The target is a DUF3577 domain-containing protein from Neisseria.

Target sequence: MSANQTQQVPAYFNLTADGVGYLNRVRIVQSKGKRGSEYFACTIQALHGDADEKSRFDIRIVGGEAKEIFARMLDEFPALLDKDYKRRPTVFVGFRVSDLKPVCFETSAKNDKGEEIKVTTPSIDARLLKFKFVKVNRELWYKSQDGQPDAESSSEVPADAVAA

Starting binder, a 91-residue minibinder: GEINIEVPKKLKNPIVVLIRVKDKDGNVIARLTLVIRQNKDGSLSVKIYPIVKNGKATVDIKKDGDGYDITATVEVNGETTTITIRVRRKQ

The structures and effects described here all come from computation; they are plausible predictions that no experiment has tested.

The first variant carried V16Y/R37Y/I51L, and it is expected to be a far weaker binder than the incumbent, the starting design, which stayed in place. In the incumbent, V16 on strand 2 lay against the target's helix residue K67, R37 on strand 3 formed salt bridges with the target's E65 and E68, and I51 on strand 4 rested on the target's L74. The model gave no reliable arrangement for the variant, so its new contacts can't be described. Tyrosine can't replace arginine's positive charge opposite two acids, which may have contributed, but the three substitutions weren't separated.

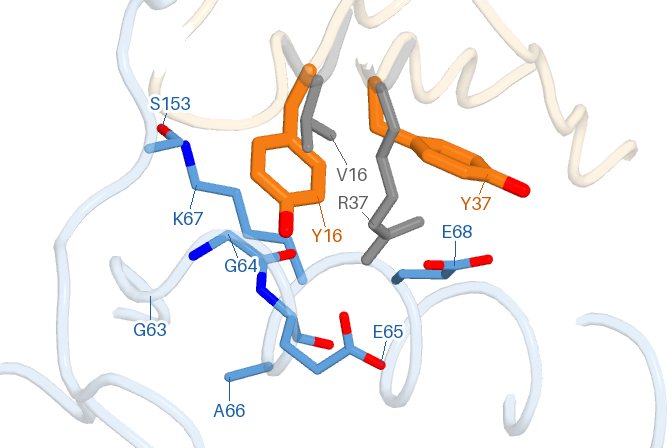
V16Y and R37Y laid onto the earlier design's pose, with old side chains in gray, new ones in orange and target residues G63, G64, E65, A66, K67, E68 and S153 in blue. Here and below, any dashes link polar atoms that lie close in one sampled model; a bond that most other predictions lack is treated as absent in the text.

Next came K47R, on strand 4. Computed binding was essentially unchanged, and the incumbent was kept. K47 had formed a salt bridge with the target's E68, and R47 formed one too. Elsewhere, the binder's I3 lost its contact with the target's A159. The likely reason for the tie is that both side chains are long and positively charged, so either can serve opposite an acid.

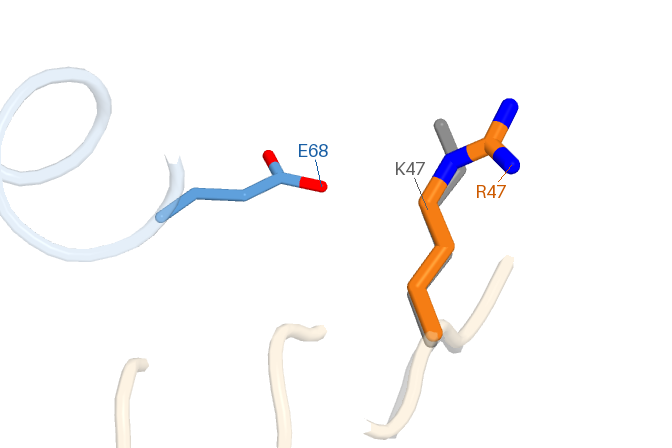
K47R beside the target's E68.

Y49E/I51L changed two neighbors on strand 4. This variant was far inferior by the score, and the incumbent stood. Y49 had been a busy residue, hydrogen-bonded to the target's E68 and lying against E68, A71 and R72, while I51 covered L74. No dependable pose emerged for the pair. Glutamate at 49 would bring a negative charge close to E68 and give up the aromatic ring, a plausible source of trouble, although the share due to I51L is unknown.

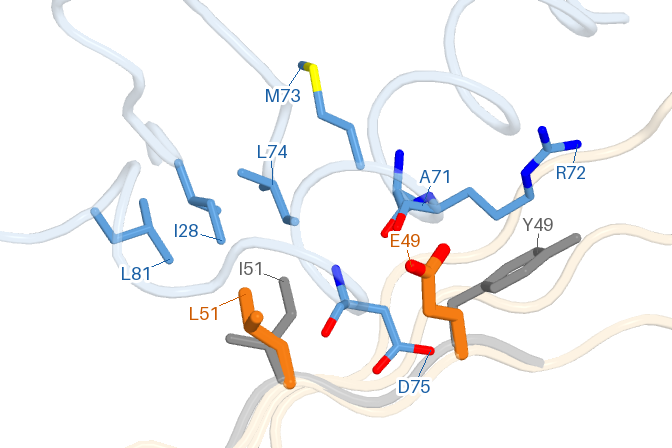
Y49E and I51L laid onto the earlier design's pose, with target residues I28, A71, R72, M73, L74, D75 and L81.

The following variant combined I19E on strand 2 with D23G in the loop after it. A large loss was predicted, so the incumbent was retained. I19 had rested on the target's A159, and D23 had only grazed V162 and A163; neither replacement held a steady contact. The whole binder also shifted in the model, and the edge contacts of strand 1 went with it: G1 lost its backbone pairing with V162, and I3 came away from A159 and A161. Swapping a greasy side chain for a charged one beside an alanine probably hurt, but D23G was never tested apart from it.

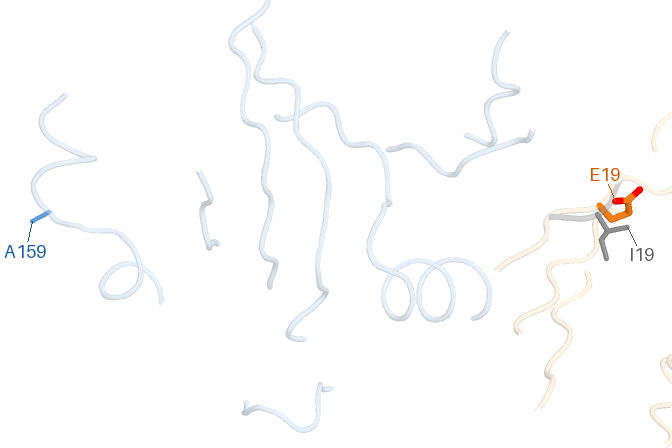
I19E near the target's A159.

R37G was a single substitution on strand 3. Computed binding went down sharply, and the incumbent remained. R37 had bridged E65 and E68 on the target's helix, and glycine has no side chain with which to do so. The prediction offered no trustworthy pose for the variant. Because nothing else changed, the loss belongs to this position, and the missing positive charge is the simplest explanation.

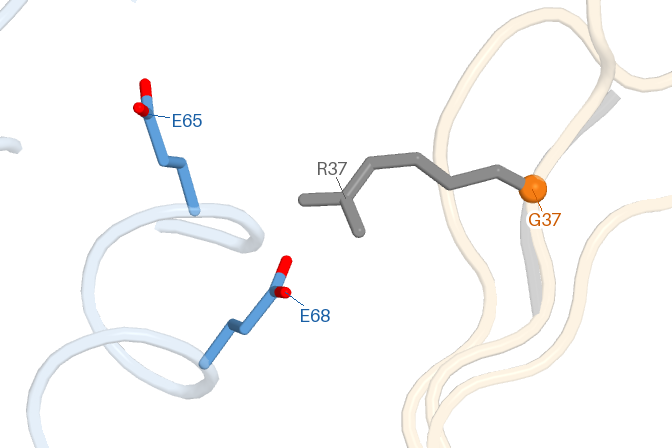
R37G facing the target's E65 and E68.

R31K/R37M altered two arginines on strand 3. It is expected to be a much weaker binder, and the incumbent was not displaced. R31 had lain against the target's I28 and E38 and formed a salt bridge with E38; R37 had its paired salt bridges to E65 and E68. The new interface couldn't be placed with confidence. Lysine keeps the charge at 31, whereas methionine removes it at 37, so the second change looks the likelier culprit, though the pair doesn't prove it.

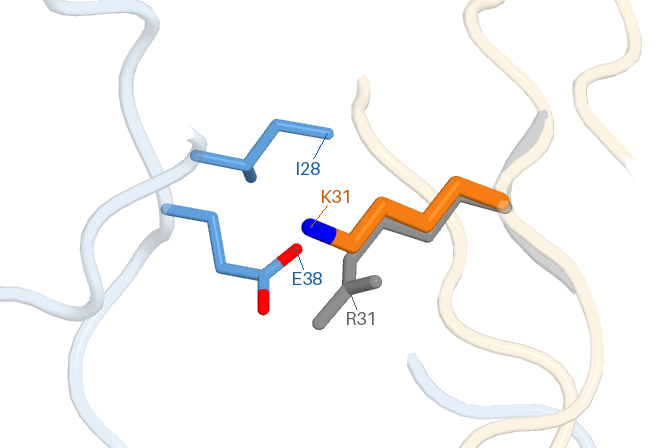
R31K laid onto the earlier design's pose, with the target's I28 and E38.

V17L/V52I enlarged two aliphatic side chains, one on strand 2 and one in the loop after strand 4. The variant was superior by the score and became the new incumbent. V17 had only brushed the target's V157 and A159, and L17 made an equally slight contact with S155. Position 52 had no steady contact before or after. Nearby, I51 gained contact with the target's F40, while P14 lost its two backbone hydrogen bonds with S154. These mixed changes don't clearly account for the gain, and it can't be assigned to either substitution.

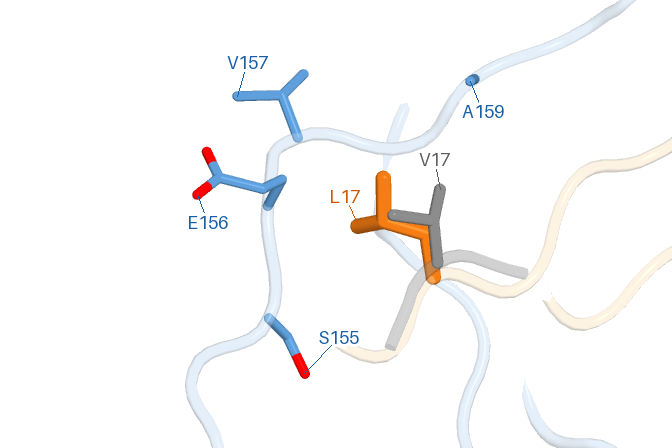
V17L near the target's S155, E156, V157 and A159.

P14L was then made in the loop leading into strand 2. A further gain was predicted, and this variant took over as the incumbent. P14 had touched only G64 at the start of the target's helix; L14 covered both G64 and E65. The salt bridge between K47 and E68 was lost in the same model, evidently without cancelling the benefit. Leucine's larger nonpolar side chain probably covers more of the helix surface than proline did.

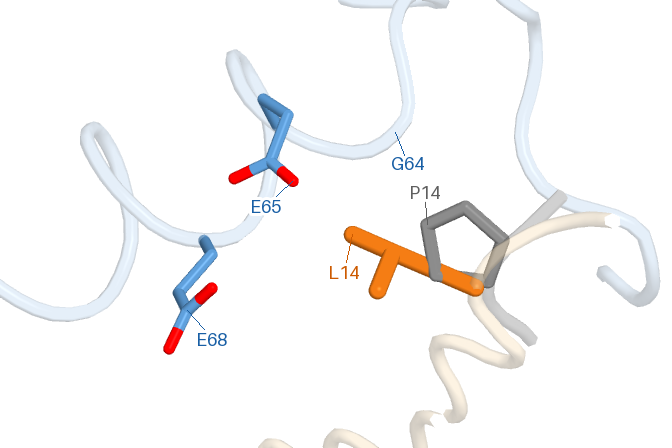
P14L with the target's G64, E65 and E68.

V16A/L17F/P50R tested three positions on the improved design. Computed binding held level, so the incumbent was kept. A16 still touched the target's K67, as V16 had. F17 made a faint contact with V157 where L17 had none that was steady. At strand 4, P50 had barely met D75, whereas R50 formed a salt bridge with it and a hydrogen bond from its own backbone. An added charge pair at the edge may bring little net benefit, but a small gain from one substitution could also be hiding a small loss from another.

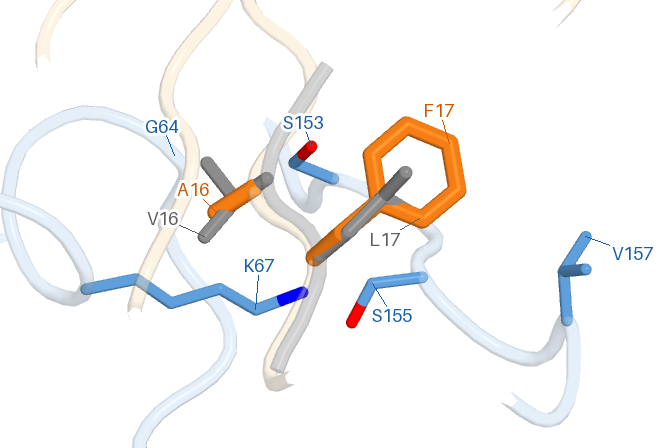
V16A and L17F with the target's G64, K67, S153, S155 and V157.

R37H returned to strand 3 as a lone substitution. It is expected to be a weaker binder, a plain loss rather than a drastic one, and the incumbent stayed. R37's salt bridges with E65 and E68 disappeared, and H37 found no steady contact with the target. Some compensation appeared nearby: V16 reached G64, and K47 regained its salt bridge with E68. Histidine is shorter than arginine and mostly uncharged at neutral pH, which fits a poor match to two acids.

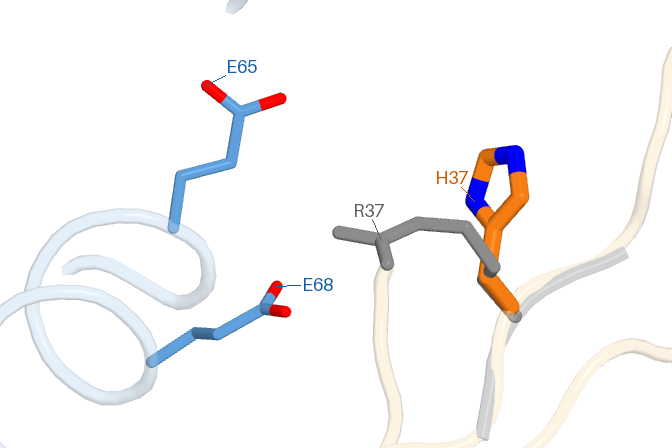
R37H with the target's E65 and E68.

L17H/I19M/R20H changed three residues on strand 2. By the score it was far inferior, and the incumbent was left in place. Only R20 among the three had a steady side-chain role, lying against the target's E38 and forming a salt bridge with it; L17 and I19 had no steady contacts in this version of the design. The variant yielded no pose worth interpreting. Weakening the charge opposite E38 is a reasonable suspect, but the combination leaves the cause open.

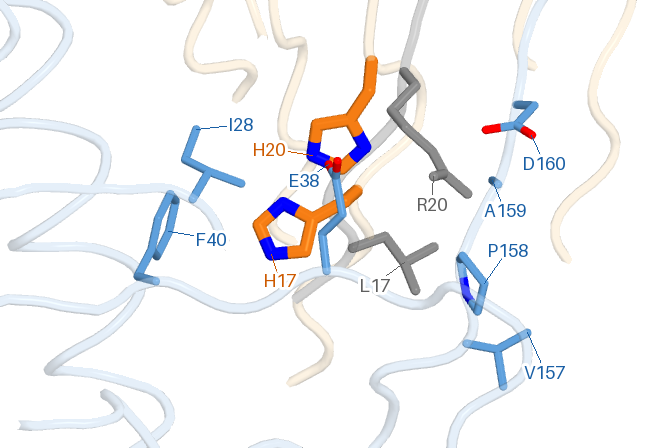
R20H and L17H laid onto the earlier design's pose, with target residues I28, E38, F40, V157, P158, A159 and D160.

K47R/K53L paired a strand 4 substitution with one in the following loop. No meaningful change in binding was predicted, and the incumbent was retained. Residue 47 made only a marginal contact with the target's E68, whether lysine or arginine. K53 had touched nothing steadily, while L53 settled against L81. That new nonpolar contact is chemically sensible, yet it brought no visible advantage in this pairing.

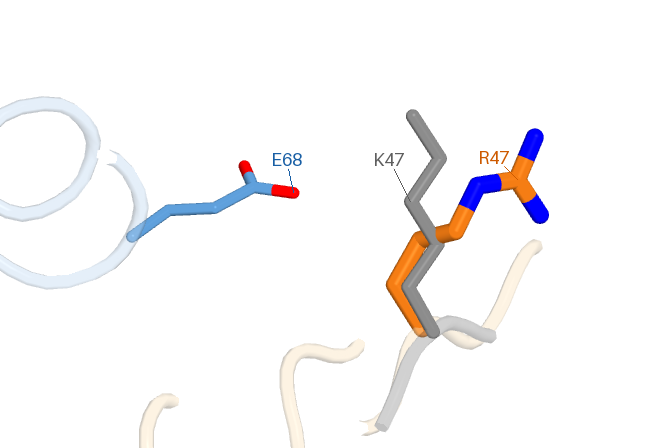
K47R beside the target's E68.

I3G/R31I joined a change on strand 1 to one on strand 3. Computed binding went down, plainly but not drastically, and the incumbent held. I3 had grazed the target's A161, and G3 grazed A161 and V162. At 31, isoleucine kept the contact with I28 but lost both the contact and the salt bridge with E38. New contacts formed nearby, from V16 to G64, L17 to V157 and L18 to Y39, without rescuing the variant. Losing the positive charge opposite E38 is a likely contributor, though I3G came with it.

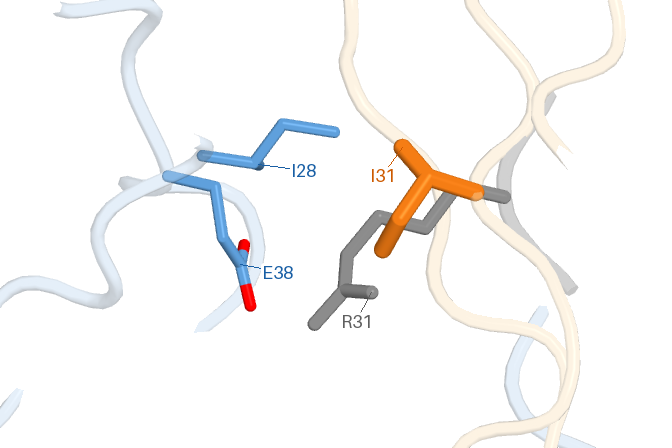
R31I with the target's I28 and E38.

L18R was a single substitution in the middle of strand 2. A large predicted loss followed, and the incumbent was unchanged. L18 had lain against the target's E38 and F40. The model didn't settle on a credible pose for R18, so its contacts remain unknown. Although an acid is close by, putting a charged side chain where leucine had covered an aromatic ring probably cost more than any attraction to E38 could repay.

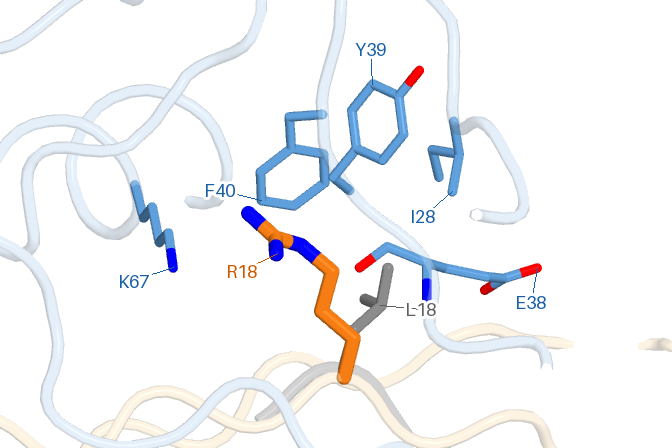
L18R laid onto the earlier design's pose, with the target's I28, E38, Y39, F40 and K67.

I51R made a similar exchange on strand 4. The variant is expected to be a far weaker binder, and the incumbent was kept. I51 had bridged two nonpolar target residues, F40 on a strand and L74 on the helix. Once again the pose was too uncertain to read. Arginine's charge is poorly suited to a site lined by phenylalanine and leucine, which probably explains the loss.

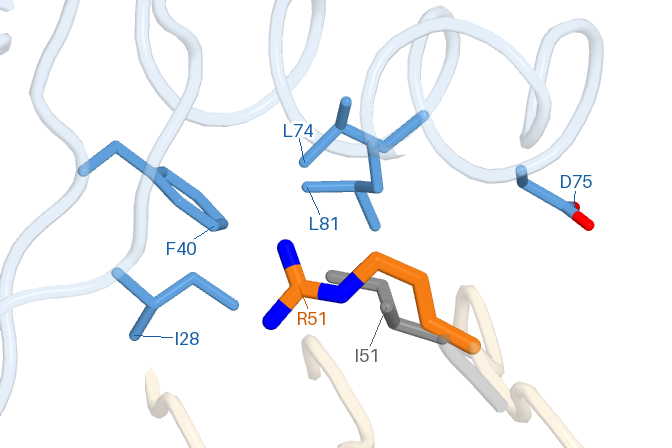
I51R laid onto the earlier design's pose, with the target's I28, F40, L74, D75 and L81.

K10S/T33A/K53L spread three substitutions over a loop near the start, strand 3 and the loop after strand 4. It was superior by the score and became the incumbent. Position 10 touched nothing steadily before or after. T33 had rested on the target's A71, and the smaller A33 made only a slight contact there. L53 gained a contact with D82, and K47 recovered its salt bridge with E68. The contacts don't show which substitution mattered; K53L had brought no gain alongside K47R, so it can't simply be credited here.

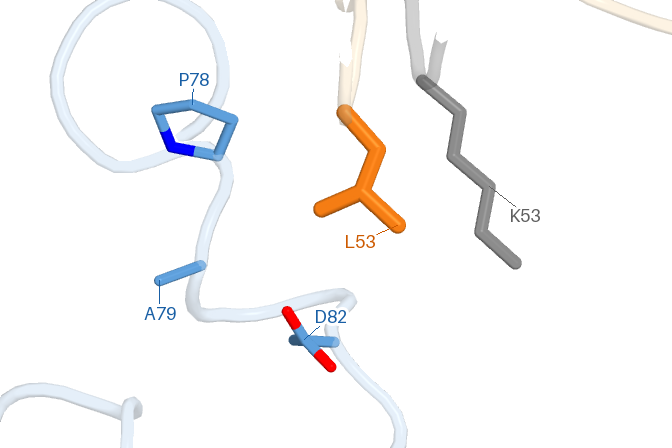
K53L with the target's P78, A79 and D82.

L14K/I15Q changed the entry to strand 2. Predicted binding was about equal, so the incumbent stayed. L14 had covered G64 and E65, with its backbone hydrogen-bonded to S153. K14 kept that backbone bond and formed salt bridges with E65 and E68, while the side chain of Q15 hydrogen-bonded to the backbone of S154. V16 also gained contact with E68, but R37 lost its salt bridges to E65 and E68. The new lysine probably took over acids that R37 had been serving, leaving little net gain.

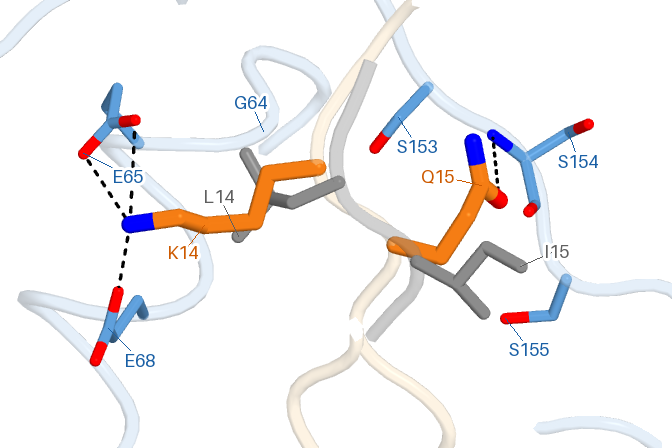
L14K and I15Q with the target's G64, E65, E68, S153, S154 and S155.

L18K/I51W altered two nonpolar residues on strands 2 and 4. Computed binding fell steeply, and the incumbent remained. L18 had covered E38 and F40, and I51 had covered F40 and L74. No pose could be relied on for the variant. Lysine brings a charge to the nonpolar surface and tryptophan is much bulkier than isoleucine, so either could be at fault; the pair doesn't say which.

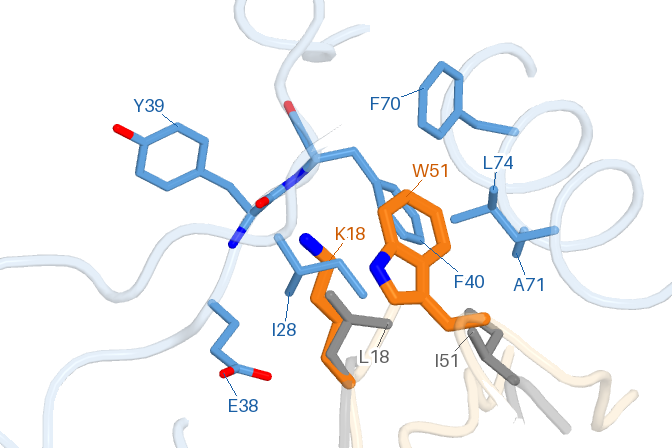
L18K and I51W laid onto the earlier design's pose, with the target's I28, E38, Y39, F40, F70, A71 and L74.

The best design overall was therefore the K10S/T33A/K53L variant, which also carried V17L, V52I and P14L. It is predicted to be a much stronger binder than the starting design.

Best design: GEINIEVPKSLKNLIVLLIRVKDKDGNVIARLALVIRQNKDGSLSVKIYPIILNGKATVDIKKDGDGYDITATVEVNGETTTITIRVRRKQ

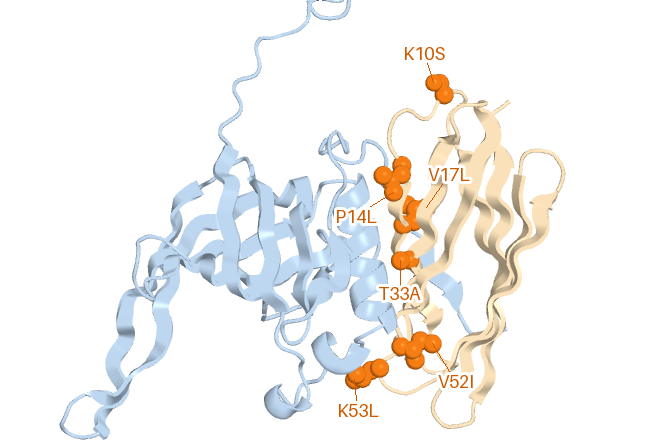
The whole final complex, with the target in pale blue, the binder in pale orange and the side chains that differ from the start as orange spheres.

For this target, the predictions favor a binder with a nonpolar center flanked by positive charges. L18 and I51 carry the center, over F40 and L74. Arginine alone at either position brought a large predicted loss, so charge is best avoided there. Leucine or tryptophan at 51 appeared only in failed combinations, so isoleucine is the safe choice rather than a proven optimum.

Around that center, the target's acids call for basic side chains. R37, opposite E65 and E68, has the clearest support: glycine and histidine each lost on their own, and tyrosine and methionine failed in company. R31 and R20, near E38, are best kept as arginine, though they were tested only in combinations. Position 47 accepts lysine or arginine. Y49, which lies along E68, A71 and R72, should probably stay aromatic and not become acidic, a lesson drawn from one double substitution.

The edges are more forgiving. Leucine at 14 improved on proline, and lysine there held level when paired with Q15. Position 16 tolerated alanine in a neutral combination. A glutamate at 19 is best avoided, with the caution that it was tried only alongside D23G. The gains that came with changes at 10, 17, 33, 52 and 53 are worth keeping as sets, since no single substitution among them has been shown to be responsible.